# Mutating an antibody Fv against a molybdopterin synthase sulfur carrier subunit

Target, the bacterial molybdopterin synthase sulfur carrier subunit: MTRILYFGRVAEKLGTEGALELPAEGLTVREIRRRLADQDEVAADALIRSDVRASVDQVIAGEDALARPDQEIAFFSIFSGG

Starting antibody Fv: VH: QVQLVQSGAEVKKPGSSVKVSCKASGGTLIGHAISWVRQAPGQGLEWMGWILPDINITNYAQKFQGRVIITADESSNTAYMELNSLKSEDTAVYYCAKQPYEEDDDDDDDDDDNIIIWGQGTMVTVSS VL: DIVLTQTPLSLPVSLGDQASISCRSSQSLPDSKGIYYFHWYLQKPGQSPKLLIYKVSNRVSGVPDRFSGSGSGTDFTLKISRVEAEDLGVYFCSQLDGDLPATFGAGTKLELK

Predicted structure:
Amino acid sequence: MTRILYFGRVAEKLGTEGALELPAEGLTVREIRRRLADQDEVAADALIRSDVRASVDQVIAGEDALARPDQEIAFFSIFSGG
Amino acid sequence: QVQLVQSGAEVKKPGSSVKVSCKASGGTLIGHAISWVRQAPGQGLEWMGWILPDINITNYAQKFQGRVIITADESSNTAYMELNSLKSEDTAVYYCAKQPYEEDDDDDDDDDDNIIIWGQGTMVTVSS
Amino acid sequence: DIVLTQTPLSLPVSLGDQASISCRSSQSLPDSKGIYYFHWYLQKPGQSPKLLIYKVSNRVSGVPDRFSGSGSGTDFTLKISRVEAEDLGVYFCSQLDGDLPATFGAGTKLELK
């Protein structure tokens, strides 16, 4: 089980941490978000939003970025742009 | 009043590194981003990256990816920008700037929540 | 990335003139709450940029009422009703909606004819 960190408004809905089993080769941020959202409707509602960003090892990561079990993975909200 | 105080001017050789500090006095970095922006002589402003010091997450402009490291020490209210493998083209004034990164507070009419506060700038000269 | 395009890049004036500076965004700048994090700065030689107008139209305390900002969507304008000598310098627009990077216009130099 890999620890997933939540900050800000995401943490208000999901708590400070989540968990997901990741393969050793990792998954993309897109796939991690999808699997976390599939755990329940509260997680889907909190994570499937345009203002929710991800980080890998404390750097902003796009949807196609790979994240491995030994890296820090977080989801959090930032002001969305127009 | 909140102020950002930056470290002093530096003269560097090509290929070396520079680390500029930015300390927030009279305020906090919690809930705020620190951005790093540079301005070459006679040029406009160029964004380099930002950090969210309270959760320690960074974003870098693609141009600087792999050369810039932005860090923060929340306990001292200080952010840092390190630029590696310096070239003469990196000669510029380097600014830090502070703004909130979380949602606004609708019942708060405090203008400071949405205002960018700039440091005084740090001149970095890269010459052989 | 959101590109901000300022016009003109140089604006020669006489003291007492009206001045108008335009900034166009490559994308519409609404936030989810209708708040625009669109700002105007004045930079004098050897100084950091100083905030004049925040959130499109709000003057910072101490900024004279001859400065006004307006706009929405992609088009934003800074106006100076009667230019004074202390108004000379380079004006930058910026946008800081939370989808970074933050971006800046190239600047408009307000200078005497």
């Amino acid at each position: 089980m890999t620890r997933i960190l939540y900050f800000g408004r995401v943490a208000e809905k999901l708590g400070t941490e989540g968990a997901l089993e990741l393969p050793a080769e990792g998954l993309t941020v897109r796939e991690i978000r999808r699997r976390l959202a599939d755990q329940d409707e509260v997680a889907a509602d909190a994570l499937i939003r345009s203002d929710v960003r991800a980080s890998v090892d404390q750097v902003i990561a796009g949807e196609d970025a790979l994240a491995r079990p030994d890296q820090e993975i977080a989801f959090f909200s930032i002001f969305s742009g127009g | 009043q909140v102020q950002l105080v930056q470290s002093g001017a530096e003269v560097k050789k090509p290929g070396s590194s520079v680390k500029v500090s930015c300390k927030a006095s009279g305020g906090t970095l919690i809930g705020h981003a620190i951005s790093w922006v540079r301005q070459a002589p006679g040029q406009g402003l160029e964004w380099m990256g930002w950090i969210l010091p309270d959760i320690n997450i960074t974003n870098y402009a693609q141009k600087f990816q792999g050369r810039v490291i932005i860090t923060a020490d929340e306990s001292s209210n200080t952010a840092y920008m390190e630029l590696n493998s310096l070239k003469s083209e990196d000669t510029a004034v380097y600014y830090c700037a502070k703004q909130p990164y979380e949602e606004d507070d609708d019942d708060d009419d405090d203008d400071d929540d949405n205002i960018i506060i700039w440091g005084q700038g740090t001149m970095v000269t890269v010459s052989s | 990335d959101i590109v901000l395009t300022q016009t003109p890049l140089s604006l020669p004036v006489s003291l007492g003139d009206q001045a108008s500076i335009s900034c166009r965004s490559s994308q519409s700048l609404p936030d989810s709450k209708g708040i625009y994090y669109f700002h105007w700065y004045l930079q004098k030689p050897g100084q950091s940029p100083k905030l004049l107008i925040y959130k499109v139209s709000n003057r910072v305390s101490g900024v004279p009422d001859r400065f006004s900002g307006s706009g929405s969507g992609t088009d934003f304008t800074l106006k100076i009703s009667r230019v004074e000598a202390e108004d000379l310098g380079v004006y930058f627009c910026s946008q800081l909606d939370g989808d970074l990077p933050a971006t800046f216009g190239a600047g408009t130099k307000l200078e005497l004819k």

The site spans target strand residues F7, R53, S55 and F76 and the loops containing Q58 to I60, I78 and F79. Heavy-chain CDR-H2 covers much of this largely hydrophobic surface and pairs its backbone with target Q58 and I60. CDR-H3 reaches target F79, and light-chain D99 forms a salt bridge with target R53.

Residues are numbered sequentially along each chain, not by an antibody scheme. All structures and binding outcomes here are computational estimates, and none has been measured. Each trial modifies the working design, the best one so far, and is compared with it.

## 1. Heavy-chain N59P

Heavy-chain N59P ranks far lower than the starting design and is discarded. The asparagine rests against target I60, whereas the variant cannot be placed reliably. Proline restricts the backbone and lacks an amide hydrogen, so it may distort the adjacent pairing with the target.

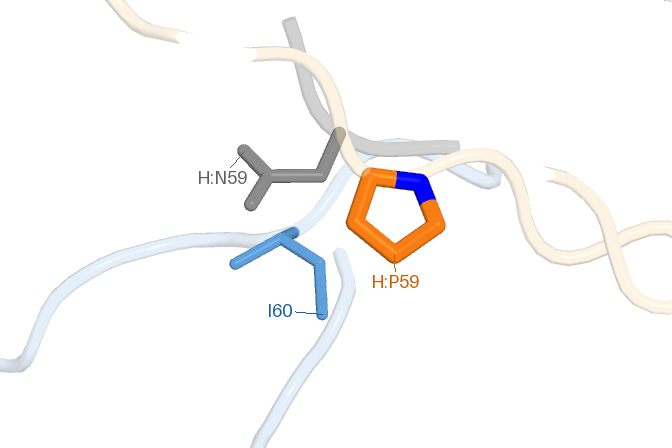
Heavy-chain N59P is overlaid on the earlier pose near target I60, with the old side chain gray, the new one orange and target residues blue. Dashes in these pictures mark polar contacts in a single prediction; the text goes by what most predictions agree on, which may be fewer bonds.

## 2. Light-chain D31L

Light-chain D31L leaves the ranking essentially unchanged and is not kept. The pose shifts, but neither aspartate nor leucine holds a contact with the target, so the added hydrophobic surface apparently finds no partner.

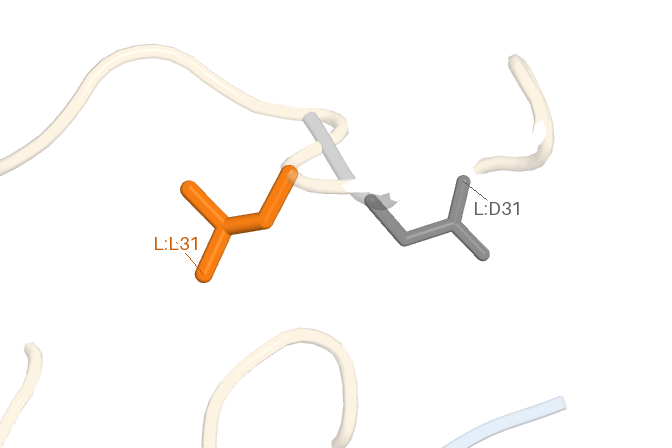
Light-chain D31L is shown with the old binder overlaid on the new pose and no target residue nearby.

## 3. Heavy-chain I30D

Heavy-chain I30D is predicted to bind better and enters the working design. Neither residue at this CDR-H1 position engages the target steadily. Elsewhere, heavy-chain E102 gains a hydrogen bond to the backbone of target R9, and light-chain L96 settles against target F79. The benefit therefore appears indirect, perhaps through loop positioning.

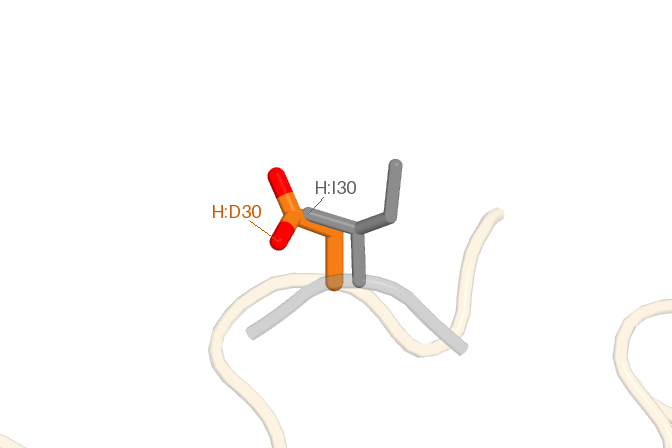
Heavy-chain I30D is shown with no target residue close enough to draw.

## 4. Heavy-chain P100V + light-chain L96M

Heavy-chain P100V + light-chain L96M ranks far lower, and both mutations are dropped. Beforehand, the proline grazes target F79 and the leucine lies against it; afterward, no dependable pose emerges. Removing proline may loosen CDR-H3, and flexible methionine may fit the ring less well, but their effects cannot be separated.

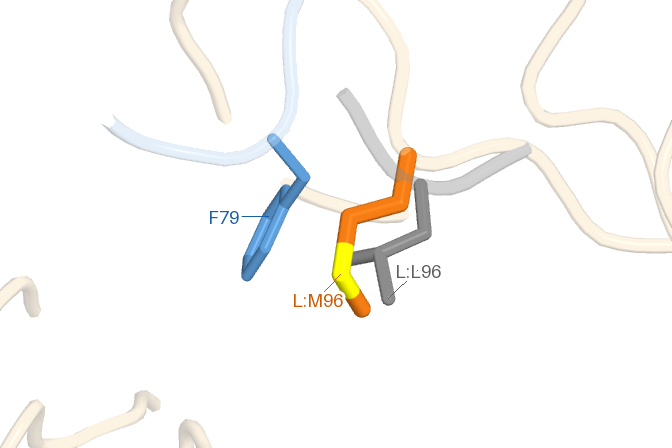
Light-chain L96M is overlaid on the earlier pose beside target F79.

## 5. Heavy-chain N114D

With heavy-chain N114D, predicted binding is about the same, and the working design stands. This CDR-H3 position has no lasting target contact as either amide or acid. Heavy-chain I57 loses its packing against target I60 at no evident cost.

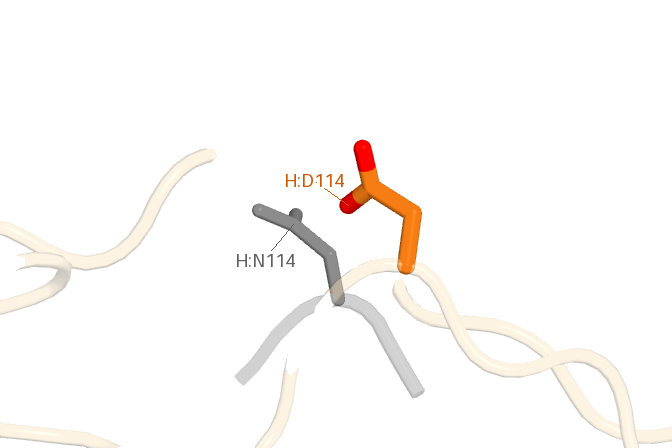
Heavy-chain N114D is shown with no target residue within drawing range.

## 6. Heavy-chain D104S

Heavy-chain D104S ranks level with the working design and is not adopted. Neither side chain touches the target consistently. The two contacts gained in trial 3 disappear without a penalty, which suggests that they do not fully explain that earlier gain.

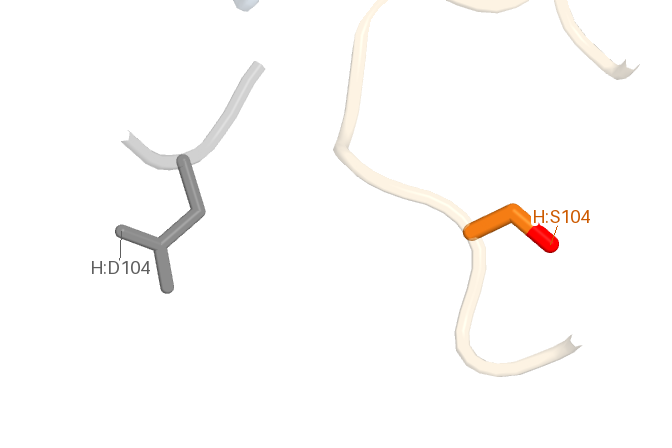
Heavy-chain D104S is shown with the old binder placed on the new pose and no target residue nearby.

## 7. Heavy-chain Y101V + light-chain L96W

Heavy-chain Y101V + light-chain L96W is predicted to bind worse and is set aside. The tyrosine lies against target I78 and F79 and shares a backbone hydrogen bond with F79; valine only brushes these residues and target S80. Tryptophan loses the leucine's contact with target F79, the pose moves, and heavy-chain E102 releases target R9. Either size change could spoil the fit around this hydrophobic loop.

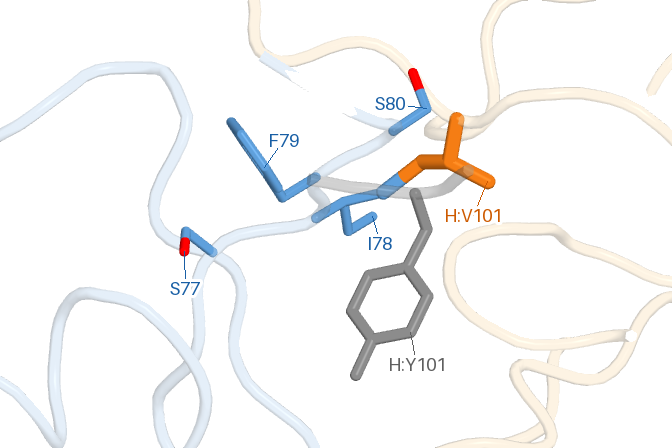
Heavy-chain Y101V is shown with target S77, I78, F79 and S80.

## 8. Heavy-chain I57W + light-chain D31F

Combining heavy-chain I57W + light-chain D31F gives a far lower rank, so neither is retained. The isoleucine nestles among target F7, S55, Q58, I60 and F76. In a shifted pose, tryptophan meets target F7, A74 and F76 and hydrogen-bonds to E72, while the new phenylalanine skims target S50.

Backbone pairing with target Q58 passes from heavy-chain T58 to Y60, and heavy-chain W50 and I55 each lose packing. The bulky indole plausibly pushes CDR-H2 out of register, although it is not tested alone.

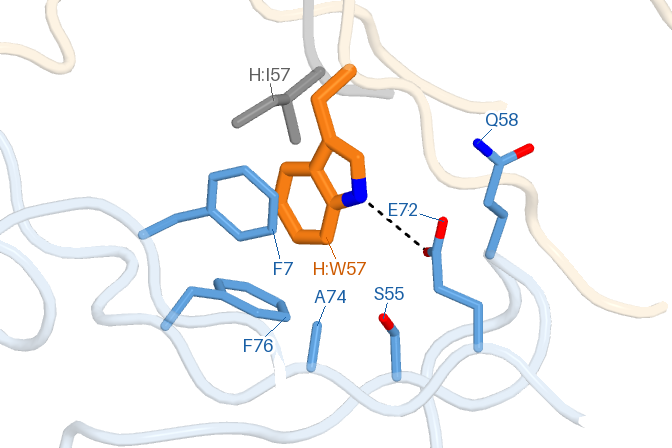
Heavy-chain I57W is shown among target F7, S55, Q58, E72, A74 and F76, with the old binder overlaid on the new pose.

## 9. Heavy-chain Y101F

Heavy-chain Y101F ranks lower and is not kept. Phenylalanine retains contact with target I78 but loses both the packing and the backbone bond with target F79. As the pose shifts, heavy-chain W50 and E102 and light-chain L96 also lose contacts, though heavy-chain Y60 reaches target V59. The tyrosine hydroxyl may help position the loop, but no target partner for it is evident.

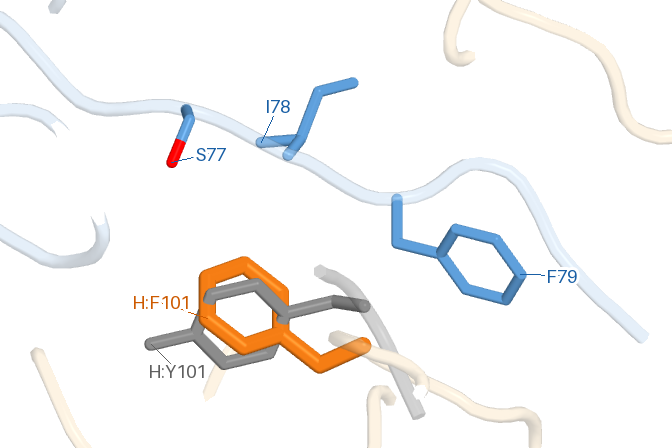
Heavy-chain Y101F is shown beside target S77, I78 and F79.

## 10. Heavy-chain Y101F + light-chain D99I

Heavy-chain Y101F + light-chain D99I is predicted to bind far worse and is rejected. Phenylalanine again holds only target I78, and isoleucine reduces the salt bridge with target R53 to a glancing contact. A new bridge between heavy-chain D104 and target R9 does not compensate. The drop exceeds that of Y101F alone, suggesting that the charge pair with target R53 matters.

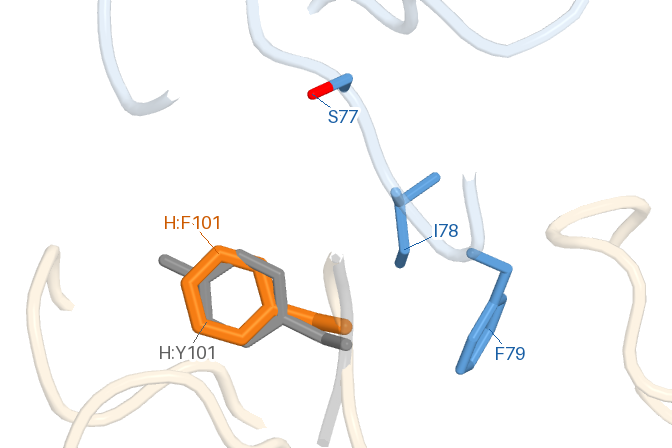
The heavy-chain Y101F mutation of this pair is shown with target S77, I78 and F79.

## 11. Heavy-chain A33D + light-chain Y37P

The rank falls far lower with heavy-chain A33D + light-chain Y37P, and the working design is unchanged. Alanine and tyrosine both lightly touch target F79, and the tyrosine also grazes target S80. Neither replacement keeps a stable contact, and the Fv adopts a different pose. A charge beside the phenyl ring, a proline distorting CDR-L1, or both could be responsible.

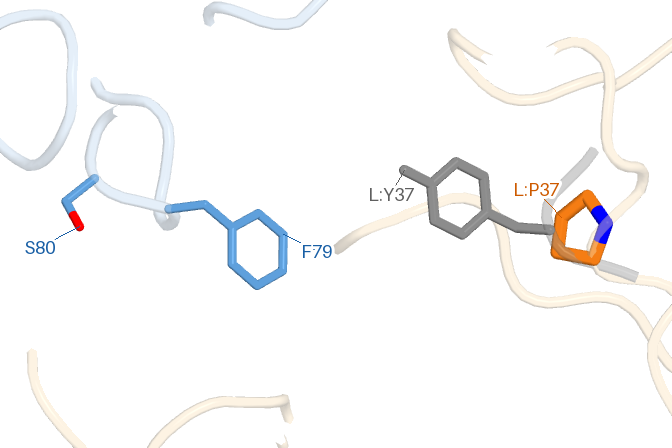
Light-chain Y37P is shown near target F79 and S80.

## 12. Heavy-chain T28L + I57V

Heavy-chain T28L + I57V ranks higher, and both mutations are carried forward. Position 28 has no persistent target contact before or after. Valine gives up target F7 but keeps S55, Q58, I60 and F76. Heavy-chain N56 now meets target Q58, and light-chain Y37 closes onto target F79. A smaller β-branched residue may let CDR-H2 seat more closely, though a contribution from T28L cannot be excluded.

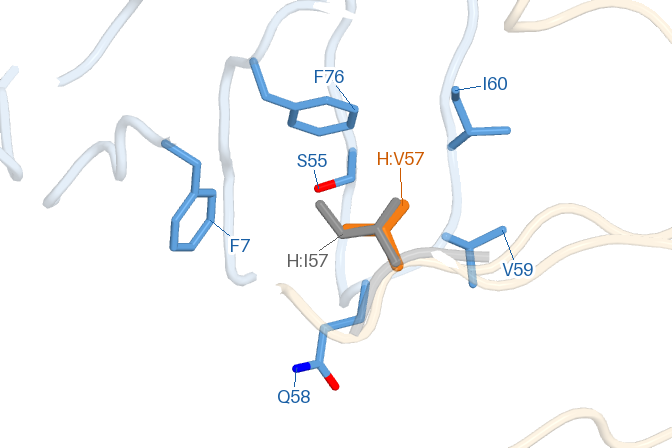
Heavy-chain I57V is shown among target F7, S55, Q58, V59, I60 and F76.

## 13. Heavy-chain A33K + light-chain D99H

Heavy-chain A33K + light-chain D99H is predicted to bind far worse and is discarded. Alanine by now sits against target F79, whereas lysine merely brushes target S80. Histidine still touches and hydrogen-bonds to target R53, but lacks the aspartate's salt bridge and its contact with target I60. The pose shifts, and heavy-chain Q99 leaves target F79. Crowding near that ring and loss of the charge pair are both plausible causes.

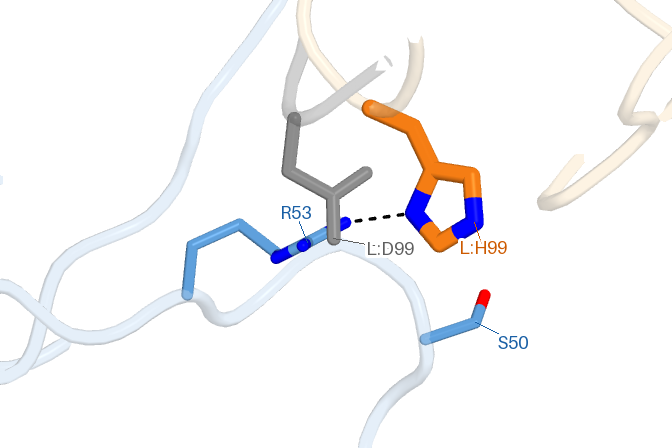
Light-chain D99H is shown with target S50 and R53, with the old binder superimposed on the new pose.

## 14. Heavy-chain T58V + light-chain L29Q

Heavy-chain T58V + light-chain L29Q ranks higher and becomes the working design. Valine preserves the backbone bonds to target Q58 and I60 and, with a methyl replacing the hydroxyl, adds packing against target V59. Glutamine hydrogen-bonds to the backbone of target G82, where leucine has no stable contact.

Light-chain P30 also pairs with the backbone of target G82, and packing around target F79 passes from heavy-chain Q99 and Y101 to P100 and E103. Both mutations add contacts, so the gain cannot be assigned to just one.

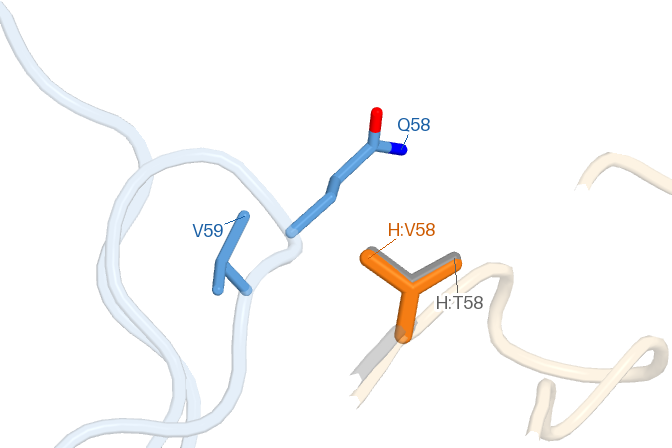
Heavy-chain T58V is shown beside target Q58 and V59.

## 15. Heavy-chain V57L

Heavy-chain V57L ranks far lower, so valine stays. Leucine keeps target I60 and F76 but trades S55 for Q58 and I78. In the shifted pose, heavy-chain L52 moves from target F76 to I78, heavy-chain W50 loses target I78, and heavy-chain I55 loses target F7. Since the equally large isoleucine is accommodated earlier, branching probably matters here as well as size.

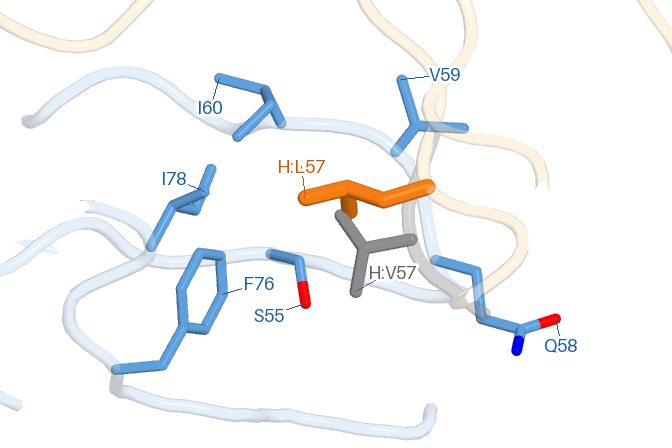
Heavy-chain V57L is shown among target S55, Q58, V59, I60, F76 and I78.

## The final design and what the target favors

The best design comes from trial 14 and carries heavy-chain T28L + I30D + I57V + T58V and light-chain L29Q. It ranks far higher than the start, with a confidently predicted interface.

Final sequence: VH: QVQLVQSGAEVKKPGSSVKVSCKASGGLLDGHAISWVRQAPGQGLEWMGWILPDINVVNYAQKFQGRVIITADESSNTAYMELNSLKSEDTAVYYCAKQPYEEDDDDDDDDDDNIIIWGQGTMVTVSS VL: DIVLTQTPLSLPVSLGDQASISCRSSQSQPDSKGIYYFHWYLQKPGQSPKLLIYKVSNRVSGVPDRFSGSGSGTDFTLKISRVEAEDLGVYFCSQLDGDLPATFGAGTKLELK

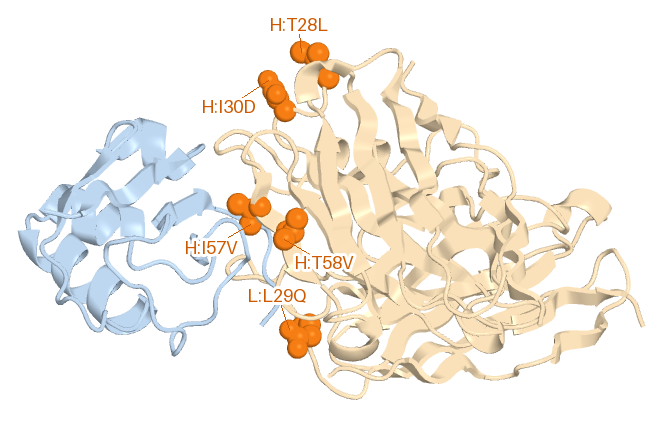
The final complex is shown with the target pale blue, the binder pale orange and side chains that differ from the start as orange spheres.

The predictions favor a hydrophobic CDR-H2, with heavy-chain W50, L52, I55 and V57 covering target F7, I60, F76 and I78. Heavy-chain position 57 suits a compact β-branched side chain, while position 58 pairs with the target backbone and, as valine, also meets target V59.

Around target I78 and F79, the favored arrangement keeps tyrosine at heavy-chain 101, with heavy-chain P100 and light-chain Y37 and L100 supplying further packing. Polar contacts complete the modelled interface: acidic light-chain D99 pairs with target R53, heavy-chain E102 and D105 engage target R9, and light-chain Q29, P30 and G98 hydrogen-bond to the target's terminal glycines.

The predictions disfavor heavy-chain proline at 59, leucine at 57 and phenylalanine at 101. Paired mutations also argue, less directly, against tryptophan at heavy-chain 57, charge at heavy-chain 33, reshaping the residues around target F79, and removing the acid at light-chain 99.